# Fitting a minibinder to a Photobacterium immunity-domain protein

The starting design is a 63-residue minibinder that lays its third strand alongside a strand of its target, the Immunity MXAN-0049 protein domain-containing protein from Photobacterium. All structures and binding effects here are computed, not measured.

Target sequence: MKYYLLESKFIEDEASFSFVEDFNDIEDKSDLSIKYYKKPPLIKVDQVYKQRRMSDVLKTVDYIAHRRLVDVLIANFATGVQFIPVDVDVDGKMYHDYFYMNIFPSYNLLHLSSSQARNYSDYYNSYDFILNMVFDMNKLNKANVNHDFFRVKEYISEVIINEKIKNIIDENNITGVVASPVEII

Starting design: MSEEIEELLEELEELFEDDDGEFKAFVKGGKVILYWRFPDDRVAFFIDEEEALKDLLEAVKEE

Structure prediction before any mutation:
Amino acid sequence: MKYYLLESKFIEDEASFSFVEDFNDIEDKSDLSIKYYKKPPLIKVDQVYKQRRMSDVLKTVDYIAHRRLVDVLIANFATGVQFIPVDVDVDGKMYHDYFYMNIFPSYNLLHLSSSQARNYSDYYNSYDFILNMVFDMNKLNKANVNHDFFRVKEYISEVIINEKIKNIIDENNITGVVASPVEII
Amino acid sequence: MSEEIEELLEELEELFEDDDGEFKAFVKGGKVILYWRFPDDRVAFFIDEEEALKDLLEAVKEE
């Protein structure tokens, strides 16, 4: 099975976003548990850009998905992600059709030397730096990955998707993200 | 659907009933798909296995 690294697609002048202080723990990768918030967490735009297009996927530390993407993922039974409703504030204009993507499963997959993993963090139990994402075939076989969305325990900051999700993104022209193939050795 | 999963889903449905939301669950391919609509017409989705369902129940109770 093929795997892809999910990345934000750079679009000139597109906004980036941050959770307000009361909710900034939602993106803490030291705790990938299932979450619940009685009130939707609030996200605010970091900077005002000339073009204020709202992509299907917005950039925070992680990803905020528009209902258009969420509906397609649910219709295709996507696994490994919890969608948490959020309020998005763009200079006083509120959006209520976005969801934080809590990608909670993780696996030991990283080929450390080929990825050039550096700077191990005891707080995250993960490396802080890689040159590029490379999976170890033996670790991959042992992990028996069974989720559509997941993280790499050795480099927890990034999100991996399988070919099913890659095809959904491409076929529906989802904006705001790209998916790059992951090398396996 | 196992009896354990049914009991967890019933408990979740009971917890959400006071929010005037719509709660549905269905099982496909050994996965549980949860759907919950907030009163303001927003929807939360959650797709995973029994362990994640237990984790969700605990998180809801702690709110």
């Amino acid at each position: 099975m093929k795997y892809y690294l999910l990345e934000s697609k750079f679009i000139e002048d597109e906004a980036s976003f941050s959770f307000v202080e009361d909710f900034n723990d939602i993106e803490d990768k030291s705790d990938l548990s299932i979450k619940y918030y009685k009130k939707p967490p609030l996200i605010k735009v970091d900077q005002v850009y000339k073009q204020r297009r709202m992509s299907d996927v917005l950039k925070t530390v992680d990803y905020i998905a528009h209902r258009r993407l969420v509906d397609v993922l649910i219709a295709n039974f996507a696994t490994g992600v919890q969608f948490i409703p959020v309020d998005v504030d763009v200079d006083g204009k509120m959006y209520h059709d976005y969801f934080y993507m809590n990608i909670f499963p993780s696996y030991n997959l990283l080929h450390l030397s080929s990825s050039q993993a550096r700077n191990y963090s005891d707080y995250y139990n993960s490396y802080d730096f890689i040159l590029n994402m490379v999976f170890d075939m033996n670790k991959l076989n042992k992990a028996n990955v069974n989720h559509d969305f997941f993280r790499v325990k050795e480099y927890i900051s990034e999100v991996i998707i399988n070919e099913k999700i890659k095809n959904i993104i491409d076929e529906n022209n989802i904006t705001g993200v790209v998916a790059s193939p992951v090398e396996i050795i | 659907m196992s009896e354990e999963i049914e009991e967890l889903l019933e408990e979740l449905e009971e917890l959400f009933e006071d929010d005037d939301g719509e709660f549905k669950a269905f099982v496909k391919g050994g996965k549980v798909i949860l759907y919950w609509r907030f009163p303001d017409d927003r929807v939360a989705f959650f797709i995973d296995e029994e362990e994640a369902l237990k984790d969700l129940l605990e998180a809801v109770k702690e709110e």

Binder F45 pairs with target F83 through backbone hydrogen bonding. On the same strand, binder R42 forms a salt bridge with target D87, while F46 and I47 cover largely hydrophobic surface. The binder's helices rest against target loop residues I34, Y36 and K38.

Each candidate is compared with its parent, the best design so far. Mutations always refer to the binder.

## 1. K31D

Does K31D weaken or strengthen the binder's association with the target?

Prediction: It weakens it, so the parent stays. Binder K31, on strand 2, lies against target T79, and with aspartate there the binder cannot be placed reliably. The shorter, oppositely charged side chain may be unable to reproduce that contact.

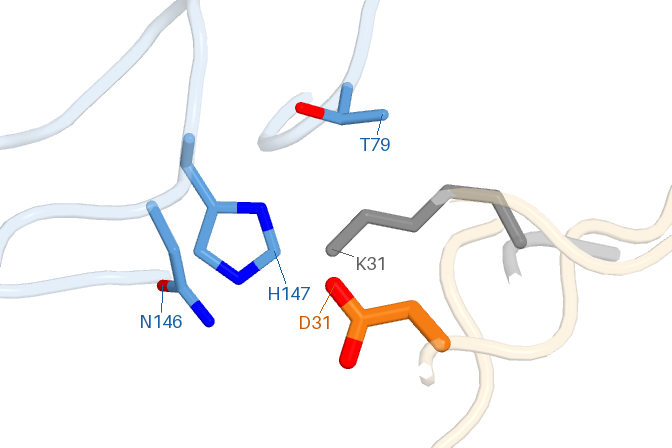
K31D near target T79, N146 and H147, with the old side chain gray, the new one orange and target residues blue. Only one of the repeated predictions is pictured each time, with dashes for its possible hydrogen bonds; a bond that most other predictions lack is treated as absent in the text.

## 2. R42K, V43Q and F46I

Suppose R42K, V43Q and F46I were introduced. What would happen to binding?

Prediction: It would probably weaken, and the parent is kept. All three sit on strand 3. R42 bridges to target D87, V43 grazes target P85 and F99, and F46 meets target I34, Q82 and F104. No dependable binding arrangement emerges. Lysine keeps the charge but lacks arginine's broad hydrogen-bonding group, and isoleucine gives up an aromatic face; either could matter.

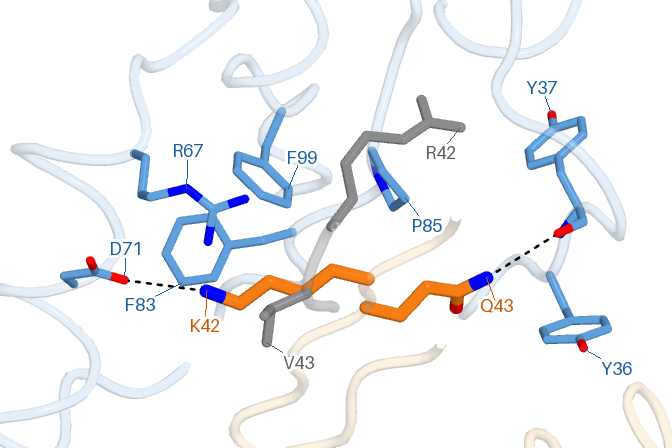
R42K and V43Q, with target residues including Y36, F83, P85 and F99.

## 3. D41A

Verdict on D41A?

Prediction: Detrimental, so aspartate stays. Binder D41, on strand 3, has no consistent target contact, yet alanine leaves the binder's placement uncertain. The contacts do not explain this loss.

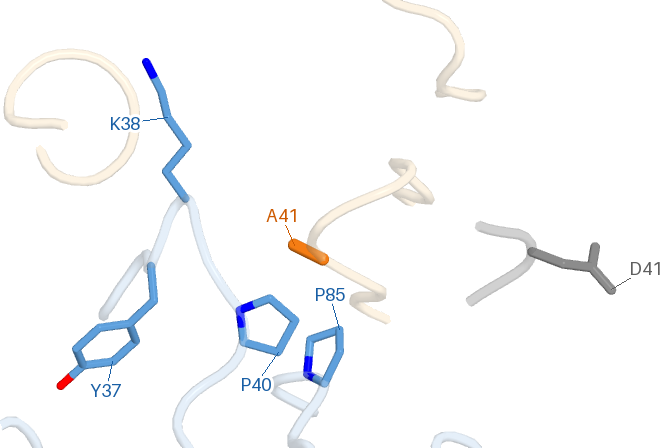
D41A laid onto the parent's pose, beside target Y37, K38, P40 and P85.

## 4. I47M and E63L

Do I47M and E63L together weaken or strengthen the association?

Prediction: They weaken it and are dropped. Strand residue I47 nestles against target I74, F77 and T79, while terminal E63 touches target Y36 and K38. The candidate has no trustworthy pose. Flexible methionine may suit the strand less than branched isoleucine, but its effect is not isolated.

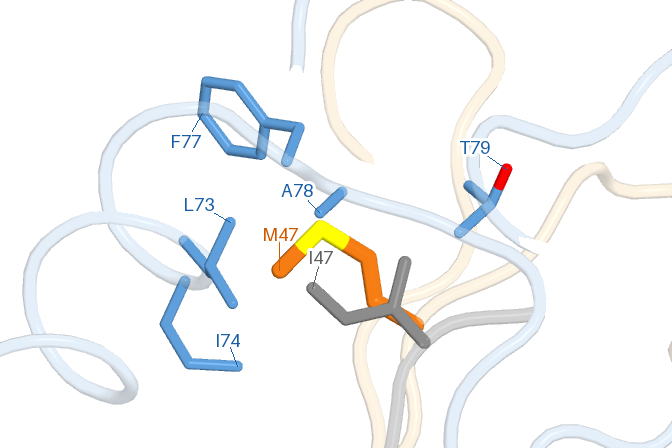
I47M among target L73, I74, F77, A78 and T79.

## 5. F45Q, D48V and L56Y

Suppose the binder carried F45Q, D48V and L56Y. How would binding respond?

Prediction: It would likely weaken, leaving the parent in place. On strand 3, F45 touches target I74 and D48 hydrogen-bonds to target H147; on helix 2, L56 meets target I34. Valine cannot make that side-chain hydrogen bond, which is one possible cost, though the new contacts are too uncertain to read.

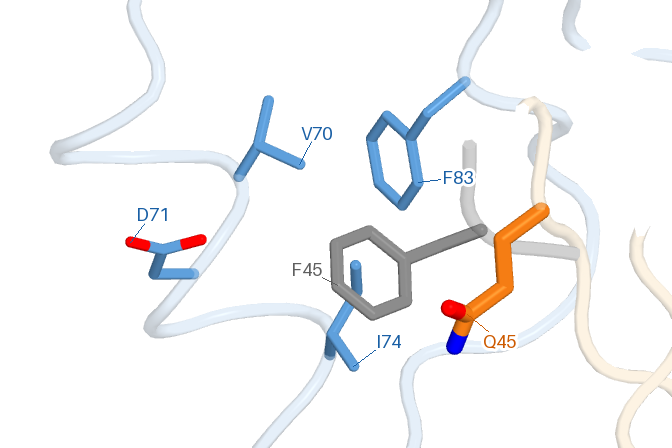
F45Q near target V70, D71, I74 and F83.

## 6. F38N, A44H and A52P

Verdict on F38N, A44H and A52P?

Prediction: Detrimental, and none is retained. F38, on strand 2, leans on target P85. A44 only skims target F83 and P85, as A52 does target I34. The candidate finds no clear position. Losing the ring against target P85 could hurt, as could putting a proline into helix 2.

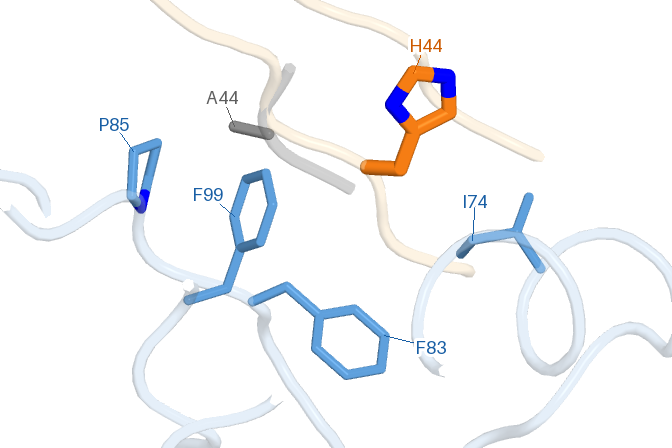
A44H laid onto the parent's pose, with target I74, F83, P85 and F99.

## 7. A44Y, D55W and L56F

Does combining A44Y, D55W and L56F loosen or tighten the association?

Prediction: It loosens it, so the starting design remains the parent. Binder A44 sits lightly by target F83 and P85, and helix residues D55 and L56 both contact target I34. Three added aromatic side chains may crowd the interface, but there is no reliable model of the complex to confirm this.

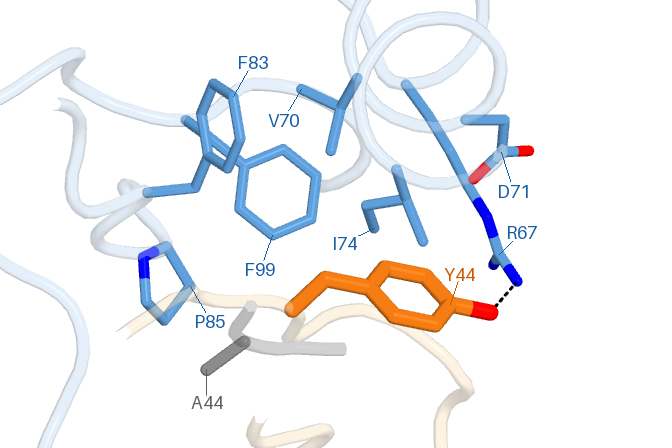
A44Y with target residues including I74, F83, P85 and F99.

## 8. F16M and E63A

Suppose F16M and E63A were introduced. What would happen to binding?

Prediction: It would likely improve greatly, and this candidate becomes the parent. M16, on helix 1, keeps the contact that phenylalanine made with target Y36. A63 also stays against that tyrosine but gives up target K38, which binder D19 now touches. A flexible side chain at 16 and a smaller one at 63 may let the helices settle better around this loop. Neither mutation can be credited alone.

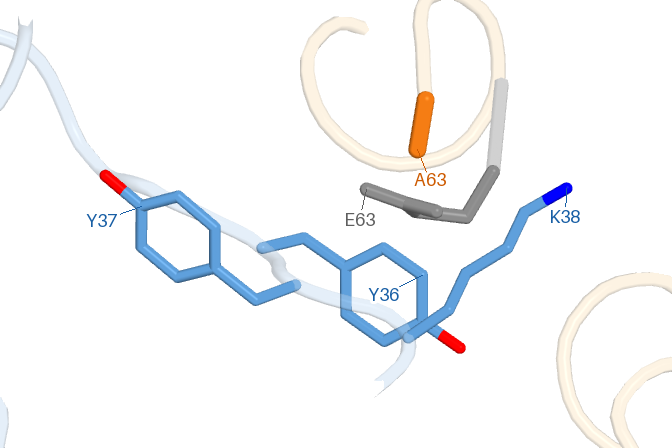
E63A beside target Y36, Y37 and K38.

## 9. I33W, V43W and V60D

Verdict on I33W, V43W and V60D?

Prediction: Strongly detrimental, so the parent stands. Strand residues I33 and V43 only brush the target, the first at F77 and the second at F83, P85 and F99. V60, on helix 2, sits against target Y36. The candidate's placement is unresolved, perhaps because the tryptophans are too bulky or because aspartate puts a charge into a hydrophobic contact.

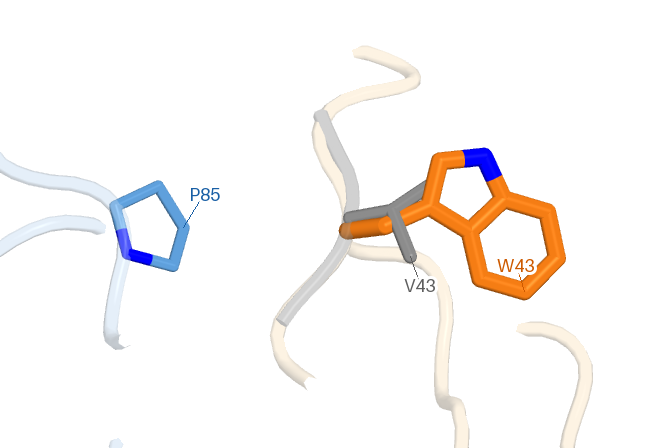
V43W with target P85.

## 10. I47Q and V60A

Does the candidate with I47Q and V60A associate more weakly or more strongly?

Prediction: Far more weakly, and it is set aside. Q47 retains isoleucine's contact with target F77, adds one with target I74, and hydrogen-bonds to the backbone of target I74 and A78. A60 still reaches target Y36. Elsewhere, binder D48 shifts from target F104 to T79, and binder D40 approaches target D87. Repulsion between D40 and D87, with less hydrophobic surface, may outweigh the new bonds.

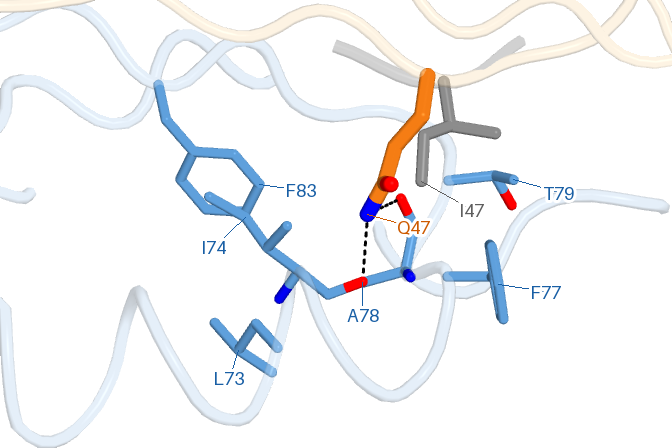
I47Q with target residues including I74, F77, A78 and F83.

## 11. I47Q

Suppose I47Q were introduced alone. How would binding change?

Prediction: It would probably weaken, so isoleucine stays. Glutamine keeps the contact with target F77 and bonds to the backbone of target I74, while binder D40 again nears target D87. The hydrogen bond apparently does not repay the cost of placing an amide on a hydrophobic patch. The milder loss suggests that V60A added to the previous one.

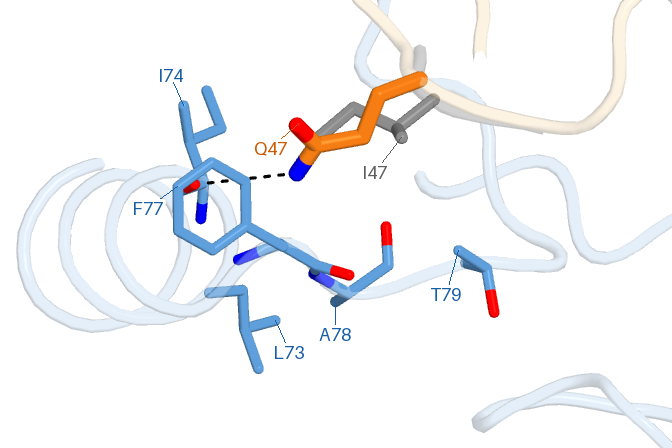
I47Q among target L73, I74, F77, A78 and T79.

## 12. G21V, F45V and D55Q

Verdict on G21V, F45V and D55Q?

Prediction: Beneficial, and all three enter the new parent. Loop position 21, previously without a stable contact, now lightly touches target Y36 and K38. V45 preserves both the contact with target I74 and the backbone bond to target F83, and Q55 remains against target I34. Valine's preference for strands may help at 45, but these similar contacts do not reveal which mutation matters.

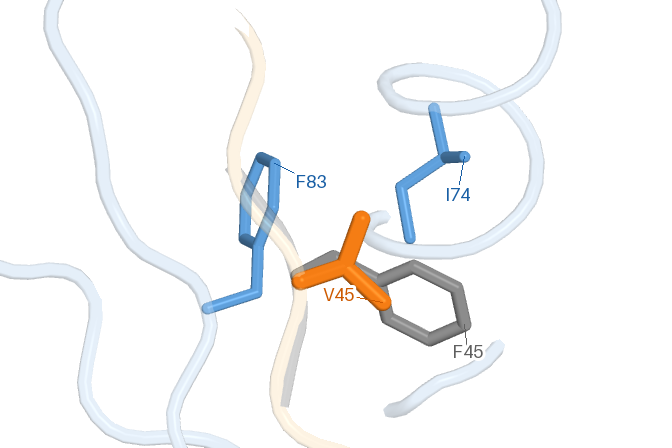
F45V beside target I74 and F83.

## 13. M16F and A59W

Do M16F and A59W weaken or strengthen the association?

Prediction: They weaken it sharply and are not kept. In the parent's helices, M16 meets target Y36 and A59 meets target K35. The candidate cannot be positioned with confidence. Tryptophan may not fit where alanine did, and restoring phenylalanine may undo some of candidate 8's gain.

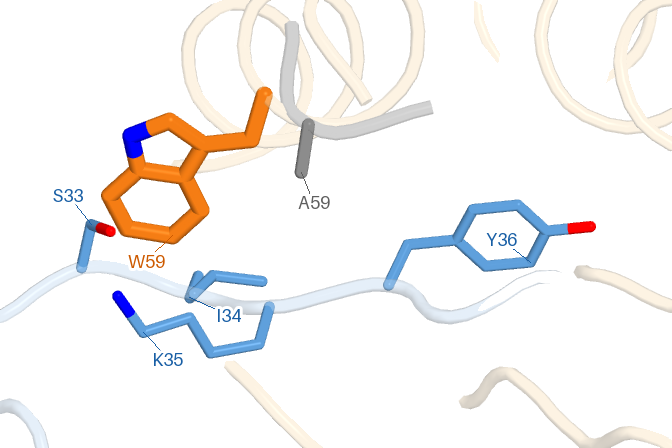
A59W laid onto the parent's pose, near target S33, I34, K35 and Y36.

## 14. A44V, I47Q and A63F

Suppose the binder carried A44V, I47Q and A63F. What would happen to binding?

Prediction: It would probably weaken greatly, so the parent is unchanged. Binder A44, I47 and A63 contact target I84, F77 and Y36, respectively, and no convincing pose survives their replacement. I47Q is already unfavorable alone in an earlier parent; enlarging both alanines may add crowding.

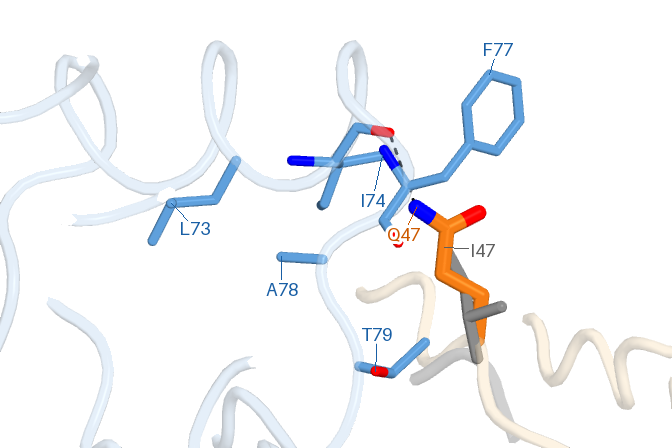
I47Q near target L73, I74, F77, A78 and T79.

## 15. V60Y

Verdict on V60Y?

Prediction: Strongly detrimental, so valine stays. Y60 still touches target Y36 from helix 2, but binder D19 loses its hydrogen bond to that residue and its contact with target K38. Binder A44 also parts from target I84. The large ring seems to keep its own contact at the expense of others.

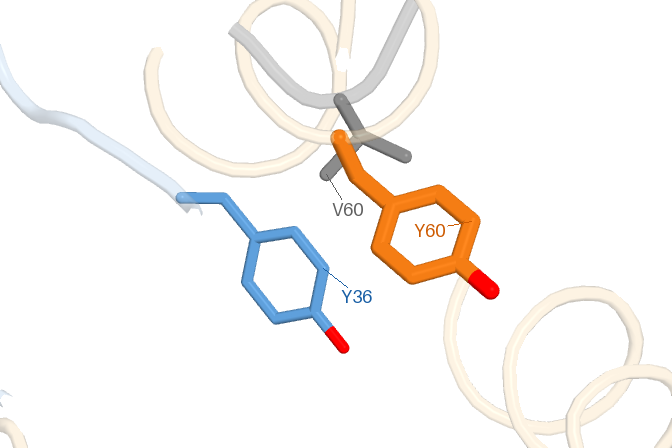
V60Y beside target Y36.

## 16. F38Y

Does F38Y weaken or strengthen the association?

Prediction: It strengthens it, making this candidate the parent. The strand 2 ring still lies along target K38, K39, P40 and P85, and now hydrogen-bonds to the backbone of target Y37. Binder I47 also gains contact with target T79, and binder A63 with target K38. The hydroxyl likely helps by adding a polar bond without sacrificing aromatic packing.

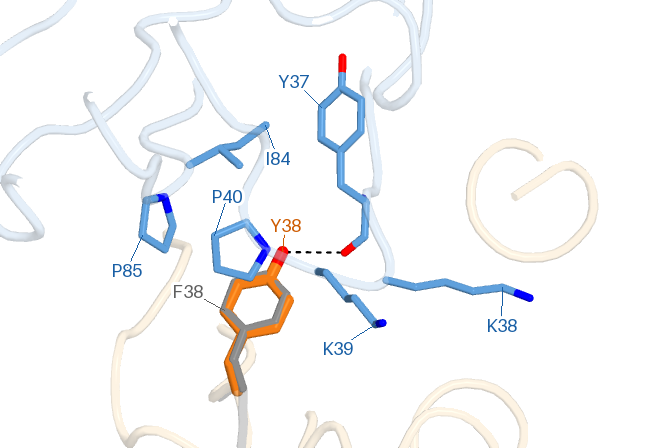
F38Y among target Y37, K38, K39, P40, I84 and P85.

## 17. R42S and I47Q

Suppose R42S and I47Q were introduced. How would binding respond?

Prediction: It would likely weaken greatly, and the parent is kept. Binder R42 lies against target P40, P85 and H96, bonds to the backbone of target V86 and H96, and pairs with target D87. Serine retains only the P85 contact. Q47 stays on target F77 and trades target T79 for I74 and a backbone bond to A78. Binder D40 again approaches target D87. Losing arginine's network probably compounds the cost of glutamine.

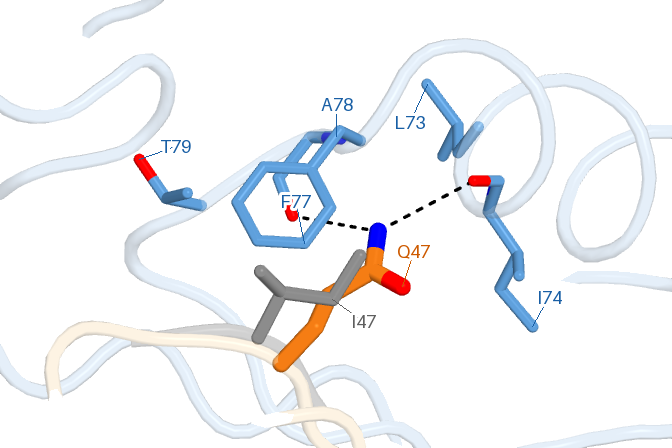
I47Q beside target L73, I74, F77, A78 and T79.

## What the target wants

The best design is candidate 16, predicted to bind far better than the start, with a confidently modelled interface. It carries F16M, G21V, F38Y, F45V, D55Q and E63A.

Final design: MSEEIEELLEELEELMEDDDVEFKAFVKGGKVILYWRYPDDRVAVFIDEEEALKQLLEAVKEA

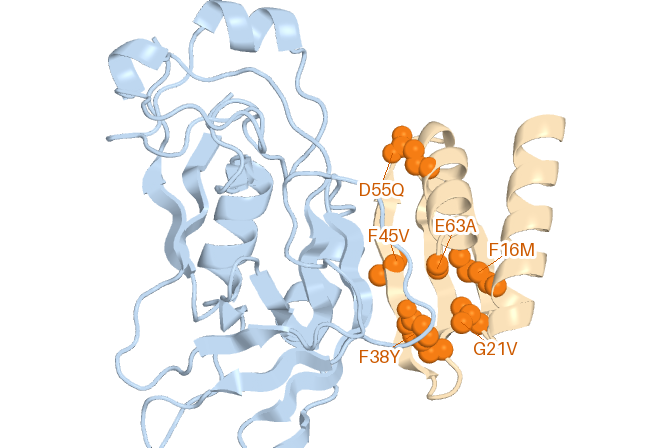
The final complex, with the target pale blue, the binder pale orange and side chains that differ from the start as orange spheres.

The predictions favor a binder strand paired with target F83, where valine suffices at position 45. Around it they favor arginine at 42 for target D87, hydrophobic F46 and I47 for target F104 and F77, and aspartate at 48 for target H147. On the neighboring strand, tyrosine at 38 combines packing with a bond to the target's backbone.

Against the target loop from I34 to K38, they favor flexible M16, hydrogen-bonding D19, Q55 and L56, and compact side chains at 59, 60 and 63. Many of these preferences rest on grouped mutations; those for Y38, I47 and V60 have single-mutation support, as does keeping K31 and D41.

The predictions disfavor glutamine at 47, tyrosine at 60 and, less certainly, added bulk at 44 or 59 and poses that bring binder D40 near target D87. A new hydrogen bond appears worthwhile when the hydrophobic packing around it is preserved.